Biochemist: The target is a lipocalin-like domain-containing protein from Brachyspira.

Target sequence: MSKKLLTIFSIILIFFAMSCNNKSTDSKGPDYTDPIDPPASRPLKDSQYVGKWYEEISNDRVIEIKQDGSIDLLDQTKVLASVSGTDVIKEGDAVFKATFSKEGQTAEIVLTFTNSTTGSMLLDKNNTITIVKK

Starting minibinder: QPLNSSEKQILLIIIIVITTIILHIIIVIIEYEENGKNEKVLKKLIKELIEEIIIELTVAKKAIIKILNAPPPKFMEKFYYKREERRRRQQ

Predicted structure:
Amino acid sequence: MSKKLLTIFSIILIFFAMSCNNKSTDSKGPDYTDPIDPPASRPLKDSQYVGKWYEEISNDRVIEIKQDGSIDLLDQTKVLASVSGTDVIKEGDAVFKATFSKEGQTAEIVLTFTNSTTGSMLLDKNNTITIVKK
Amino acid sequence: QPLNSSEKQILLIIIIVITTIILHIIIVIIEYEENGKNEKVLKKLIKELIEEIIIELTVAKKAIIKILNAPPPKFMEKFYYKREERRRRQQ
Repeated sequence: MSKKLLTIFSIILIFFAMSCNNKSTDSKGPDYTDPIDPPASRPLKDSQYVGKWYEEISNDRVIEIKQDGSIDLLDQTKVLASVSGTDVIKEGDAVFKATFSKEGQTAEIVLTFTNSTTGSMLLDKNNTITIVKK
Repeated sequence: QPLNSSEKQILLIIIIVITTIILHIIIVIIEYEENGKNEKVLKKLIKELIEEIIIELTVAKKAIIKILNAPPPKFMEKFYYKREERRRRQQ
């Protein structure tokens, strides 16, 4: 029956949709993705947000935004993962998205700045960390 | 506010379900007309339509729940676990 085939196809599409967020980035060499197709775009390069960012409550260093626009995700002094400045996506006036990847896993983090020294880091599932630049 | 990755996945699943339901209805209409607009055939087609929709909704529900309950990546677990412990103790 054609309806049963359509149902099976829809189930396959749902499974594919579930897989899109878990796309491995460790084999991204020749398939560098849009929206980073204009590789000269580095929205954080030389920005007022460059610097070392700390979690307000714990005073742990969690993010370093470098002059070239790249971002390091940190556990104090240990770099957990990094993103190139060309992979940072500007989604608003002071809203930036970065997708970190390591060992076949990815994490999407949204940085929202209130000024050049204060902001927030949104983790998945509505976990938010208040960050300050020192 | 931009949609996070999980919200985009859930939206895509919802779009797939809606599109598929529309296609099922179109198939029922075509088959009804091809069978001379027979009411007994229509009754059968509607019953089969409902059964297929229930299957699709069940699969979609399970997929959405799995996305919402997905564990964080291992390299991120310090940020989630330590944050949750501090928040819980301050209440």

Structural biologist: All structures here, and all verdicts on whether binding rises, falls or holds, are computed rather than measured.

Biochemist: What does the binder substitution N4S do?

Structural biologist: It comes out ahead in the prediction and becomes the incumbent. In the loop before helix 1, N4 only grazes target E108. Serine hydrogen-bonds to target D124 and the K125 backbone, while the backbones of binder S5 and S6 also engage D124. The smaller side chain may let this segment settle closer.

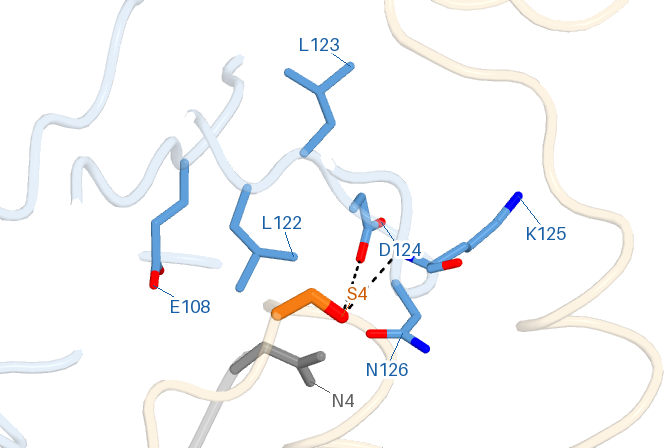
N4S near target E108, D124 and K125, with the old side chain gray, the new one orange and target residues blue. In every panel, a dashed line is a polar contact in that particular model; the description keeps to bonds found in a majority of the models.

Biochemist: And E56N with L68K, in helix 2?

Structural biologist: A predicted gain, so both stay. Position 56 switches its hydrogen bond from target T7 to S10, while position 68 loses a backbone hydrogen bond to target K125. Neither substitution can be credited alone.

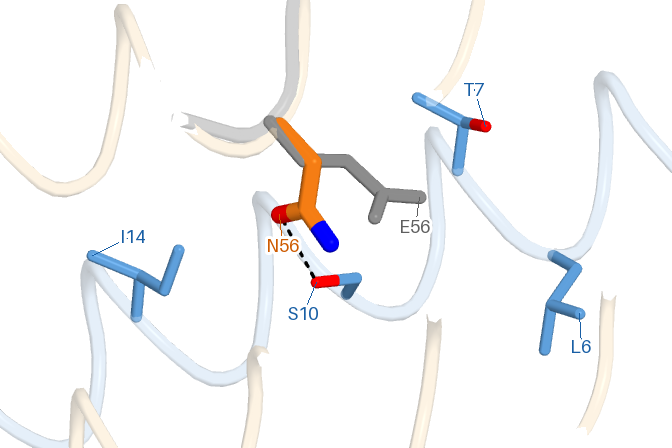
E56N beside target T7 and S10.

Biochemist: What about lengthening that side chain with N56Q?

Structural biologist: The variant comes out behind in the prediction, so asparagine stays. Both position 56 and binder T20 lose hydrogen bonds to target S10, suggesting that the extra methylene fits awkwardly here.

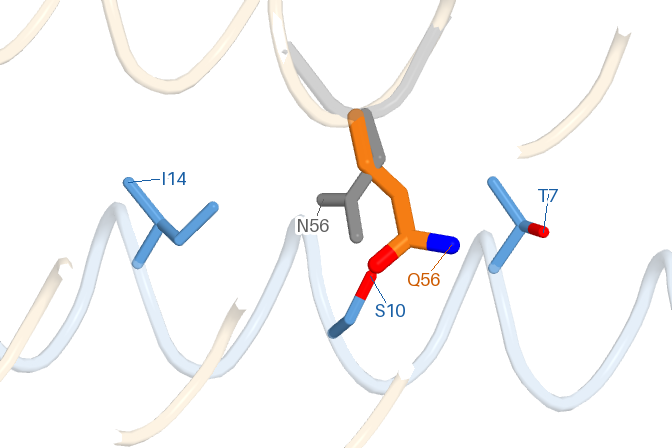
N56Q near target T7, S10 and I14.

Biochemist: R87T, in helix 4?

Structural biologist: The prediction is essentially unchanged, and the incumbent stands. Neither residue holds a lasting contact with the target, although binder S4 loses its hydrogen bond to target D124.

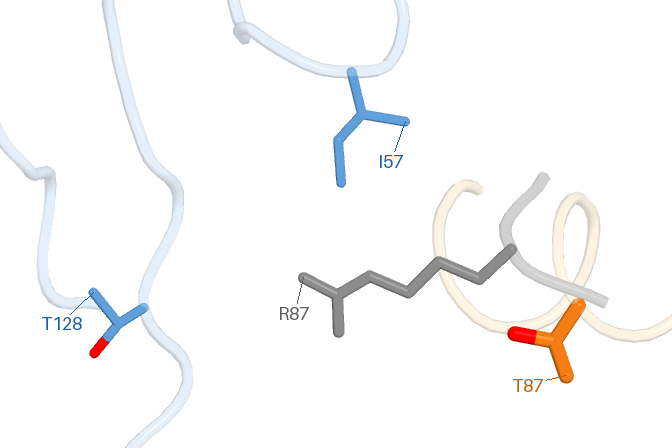
R87T with target I57 and T128.

Biochemist: How do S4R, L12W and P73H fare together?

Structural biologist: They bring a large predicted loss. In the incumbent, S4 bonds to target D124 and K125, L12 rests on target A17, and P73 meets target Q105. The variant cannot be placed reliably, so its contacts cannot identify a culprit.

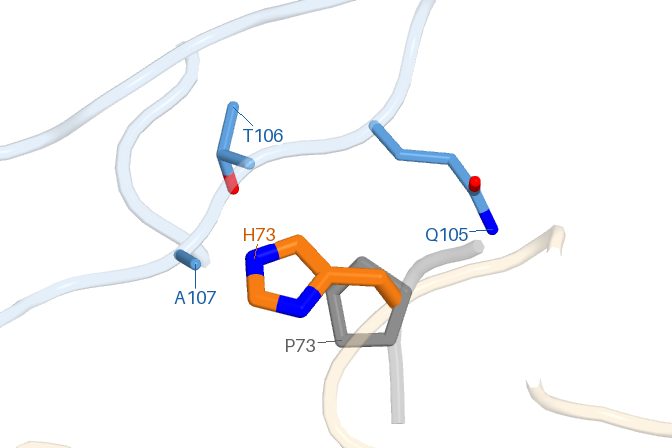
P73H near target Q105, with the variant laid onto the earlier design's pose.

Biochemist: What happens with H24E, in helix 1?

Structural biologist: It is predicted to stabilize the complex and is kept. Glutamate gives up histidine's hydrogen bond to the target K3 backbone but still lies against K3 and L6 and bonds to T7. Binder I27 and V28 gain packing nearby. An acid plausibly suits this lysine-rich end of the target helix, though it forms no modelled salt bridge.

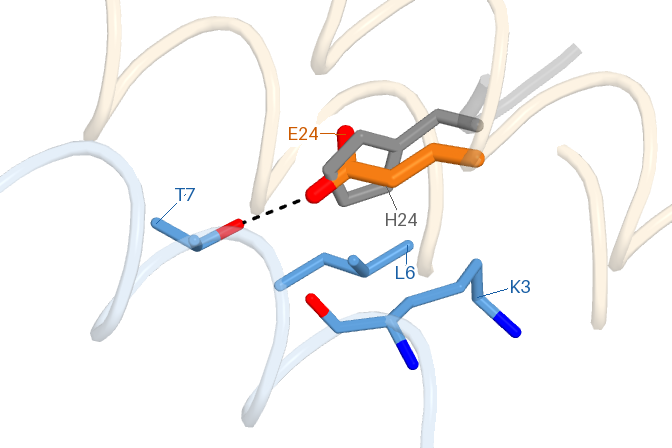
H24E beside target K3, L6 and T7.

Biochemist: And N56Q on this new background?

Structural biologist: This time the prediction is about level, and N56 remains. Glutamine now hydrogen-bonds to both target T7 and S10, where asparagine reaches only S10. A substitution's effect can evidently depend on its surroundings.

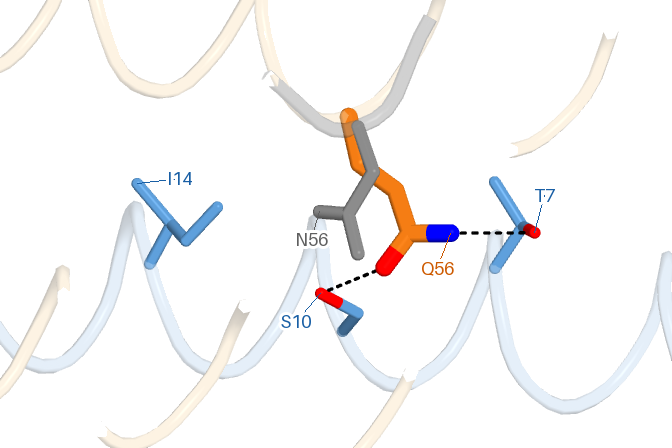
N56Q with target T7, S10 and I14.

Biochemist: L49R together with F79Y?

Structural biologist: That pair falls far behind in the prediction. R49 keeps leucine's contact with target K3 and adds a bond to its backbone, but brings positive charge near a lysine. In helix 3, Y79 retains most of phenylalanine's hydrophobic neighbors, exchanging target I129 for L74. Charge repulsion or burial of the hydroxyl could be responsible.

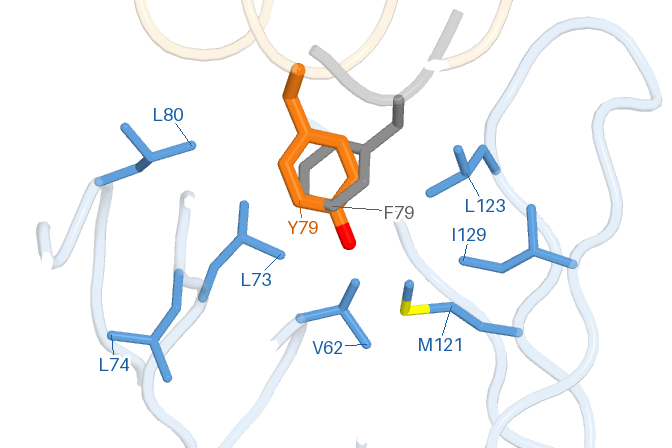
F79Y among target V62, L73, L74, L80, M121, L123 and I129.

Biochemist: What about Q9R, L11E and I30K, all in helix 1?

Structural biologist: Together they give a predicted gain and join the incumbent. Q9 hydrogen-bonds to the target backbone at A17, M18 and C20; arginine keeps the M18 bond and lies against the other two. Positions 11 and 30 have no persistent target partner before or after. Charged residues may suit those presumably exposed sites, but the contributions cannot be separated.

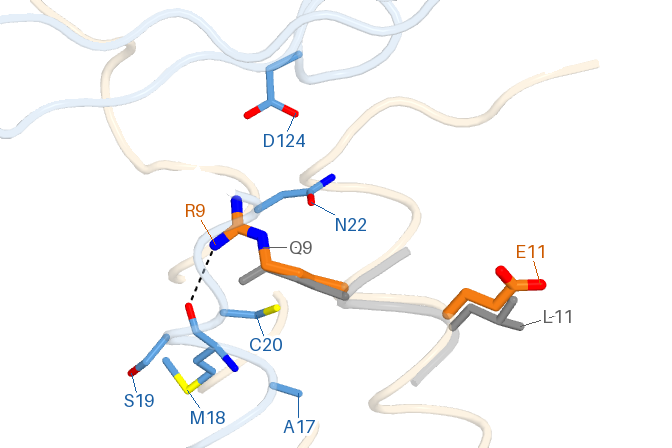
Q9R and L11E with target A17, M18, C20 and D124.

Biochemist: K8H with P73R?

Structural biologist: They are predicted to destabilize the complex severely. They remove the lysine that pairs with target E108 and the loop proline touching target Q105. Either could matter, but no dependable binding arrangement emerges to inspect.

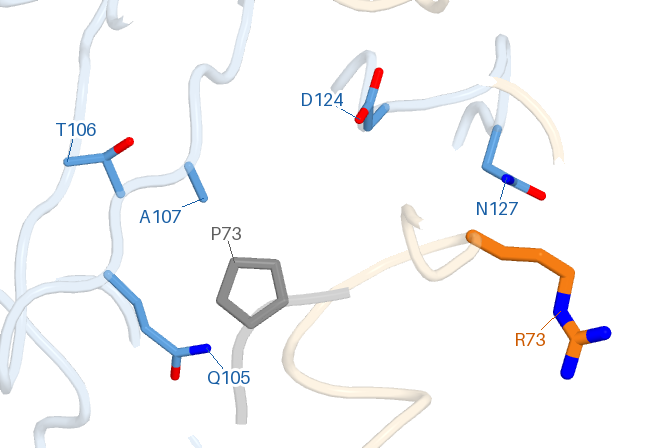
P73R near target Q105 and A107, with the variant overlaid on the earlier design's pose.

Biochemist: How does I55V compare?

Structural biologist: It is a predicted tie, so I55 stays. Both side chains sit against target T7 from helix 2, and the extra carbon seems dispensable.

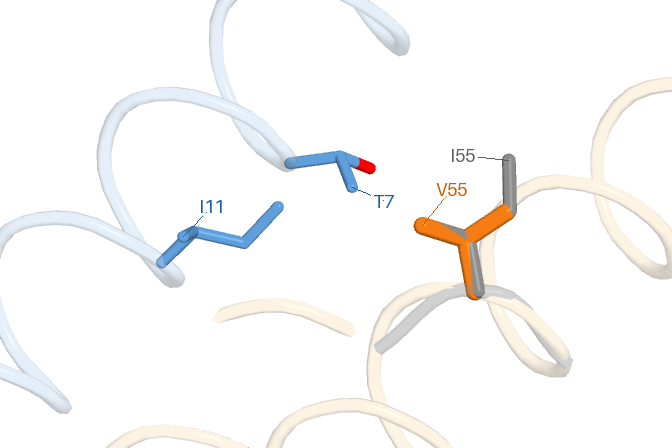
I55V beside target T7 and I11.

Biochemist: And S5P, K47E and K66A?

Structural biologist: A predicted loss. Proline touches target E108 and D124 but lacks an amide hydrogen, consistent with losing serine's backbone bond to D124. Alanine gives up most of K66's contact with target M18, while position 47 stays off the interface. The blame may be shared.

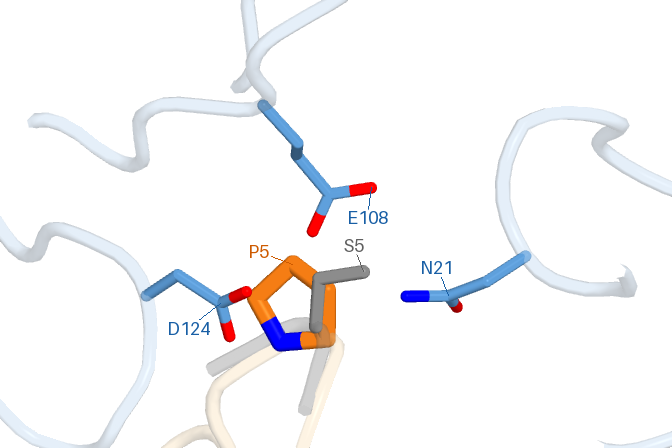
S5P near target N21, E108 and D124.

Biochemist: What does reversing a charge with E24K do?

Structural biologist: It comes out far behind in the prediction. Lysine preserves the contacts with target K3, L6 and T7, but binder E52 loses its salt bridge to target K4. The likely problem is added positive charge beside the target's lysines.

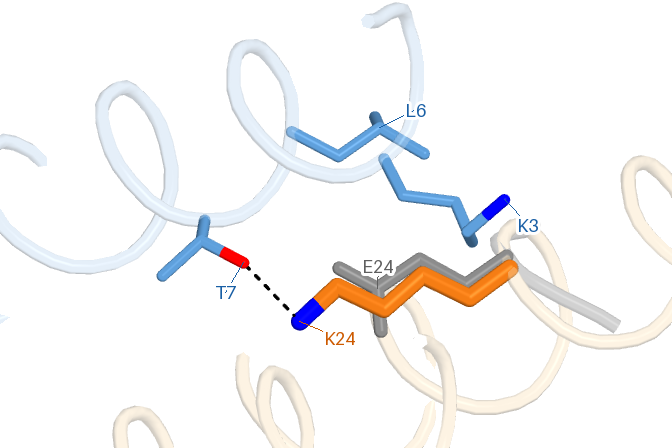
E24K beside target K3, L6 and T7.

Biochemist: P71Y with F79K?

Structural biologist: The predicted loss is large. Loop residue P71 only brushes target K125, whereas F79 nestles among hydrophobic side chains of the target's sheet. Burying lysine there should be costly, but the variant's placement is uncertain and P71Y may contribute.

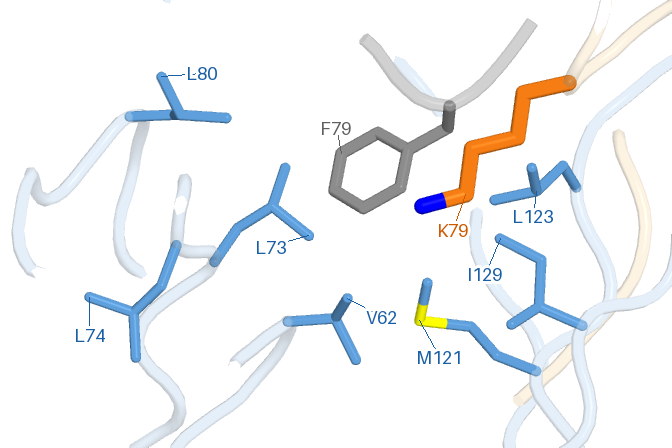
F79K among target V62, L73, L80 and M121, with the variant laid onto the earlier design's pose.

Biochemist: What about E24Q with V28W?

Structural biologist: The prediction hardly moves, and neither is adopted. Glutamine keeps glutamate's contacts and adds a hydrogen bond to the target K3 backbone, while tryptophan loses valine's contact with K3. Negative charge at 24 may therefore be optional, unless the substitutions offset each other.

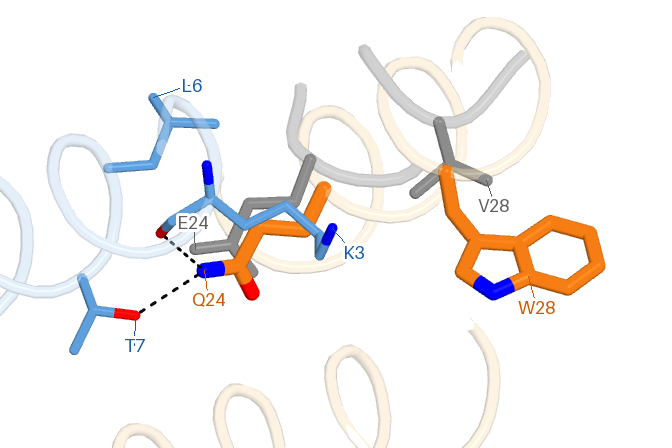
E24Q and V28W with target K3, L6 and T7.

Biochemist: M76L, in helix 3?

Structural biologist: It is predicted to destabilize the complex strongly. Methionine reaches target A107 and I109; leucine meets target L73 and L80 instead, and binder S4 loses its bonds to the target backbone. A branched side chain apparently cannot reproduce methionine's fit, despite similar hydrophobicity.

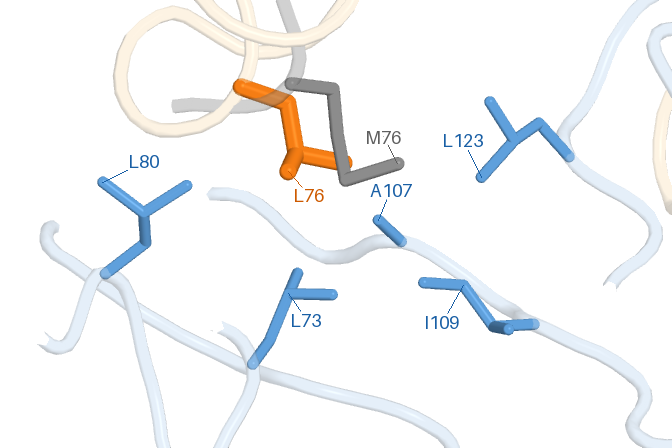
M76L among target L73, L80, A107 and I109.

Biochemist: And A63M, in helix 2?

Structural biologist: A large predicted loss. Alanine touches target M18, and methionine adds I14 and F15. Crowding between the helices is possible, but the contacts alone don't explain the result.

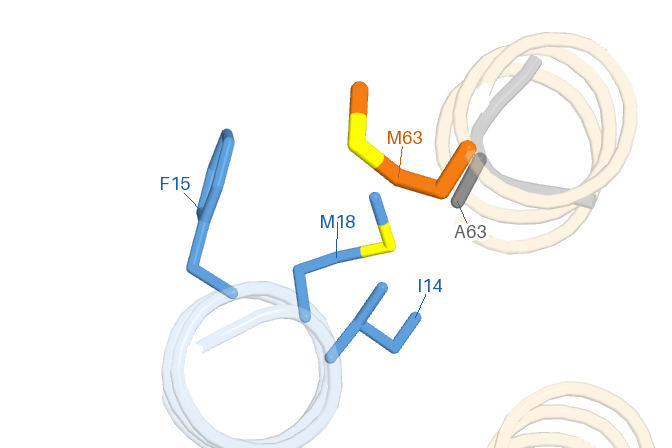
A63M beside target I14, F15 and M18.

Biochemist: How does N56S fare?

Structural biologist: It comes out behind in the prediction. Serine loses the hydrogen bond to target S10 and only skims that helix, probably because it is too short.

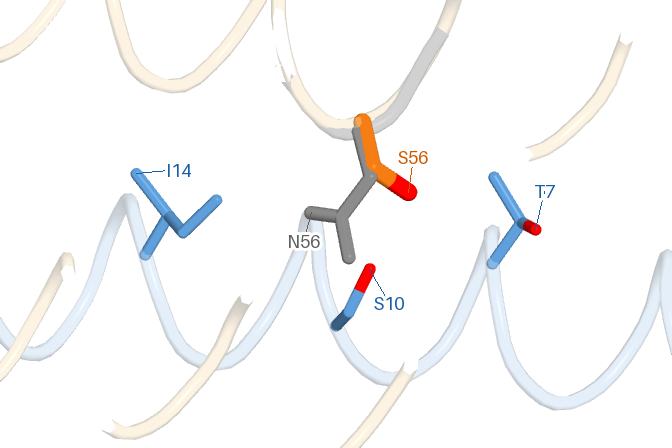
N56S near target T7, S10 and I14.

Biochemist: And N56H?

Structural biologist: The prediction puts it far behind. Histidine keeps the bond to target S10 and adds contact with T7, so that bond alone is insufficient. Binder E52 loses its contacts with target K3 and K4, suggesting that the ring disturbs its neighbors.

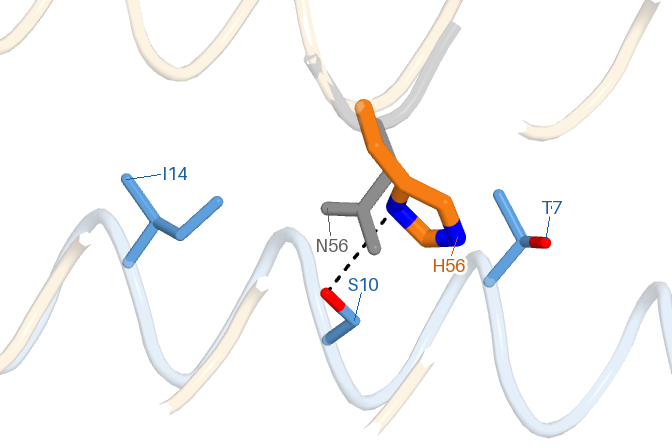
N56H beside target T7, S10 and I14.

Biochemist: Which design is best overall?

Structural biologist: The incumbent carrying N4S, Q9R, L11E, H24E, I30K, E56N and L68K. It comes out far ahead of the start in the prediction, with a confidently modelled interface.

Final sequence: QPLSSSEKRIELIIIIVITTIILEIIIVIKEYEENGKNEKVLKKLIKELIEEIIINLTVAKKAIIKIKNAPPPKFMEKFYYKREERRRRQQ

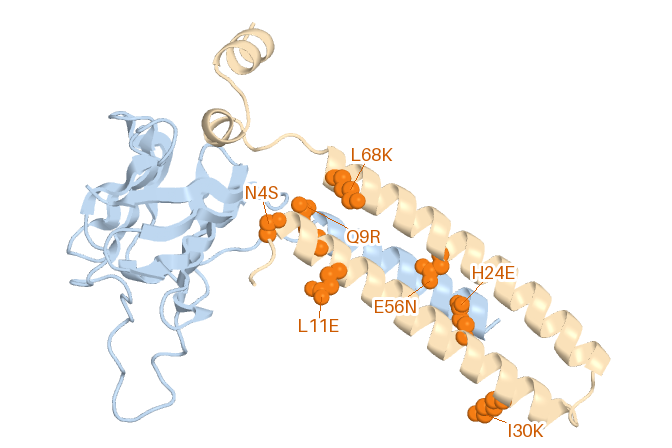
The final complex, with the target pale blue, the binder pale orange and side chains that differ from the start as orange spheres.

Biochemist: So what does this target want from a binder?

Structural biologist: The predictions favor gripping both its N-terminal helix and its sheet. Along the helix, binder L12, I13, I16, L23, I27 and V59 supply hydrophobic packing, with alanine preferred to methionine at 63. Binder E31, E48 and E52 pair with target K3 and K4. Nearby, position 24 favors glutamate, or perhaps glutamine, and 56 favors an amide reaching target S10, most consistently asparagine.

On the sheet, binder F75, M76, F79 and Y80 provide the aromatic and hydrophobic contacts, with methionine clearly preferred to leucine at 76. At the binder's N-terminus, the models favor a small polar serine at 4, alongside backbone hydrogen bonds to target D124 and binder K8 paired with target E108.

They argue against lysine at 24 and serine or histidine at 56. Polar replacements for F79, proline at 5 and loss of P73 also look risky, though these appear only in combinations. Extra contacts alone do not ensure a predicted gain: size, shape and charge appear to matter too.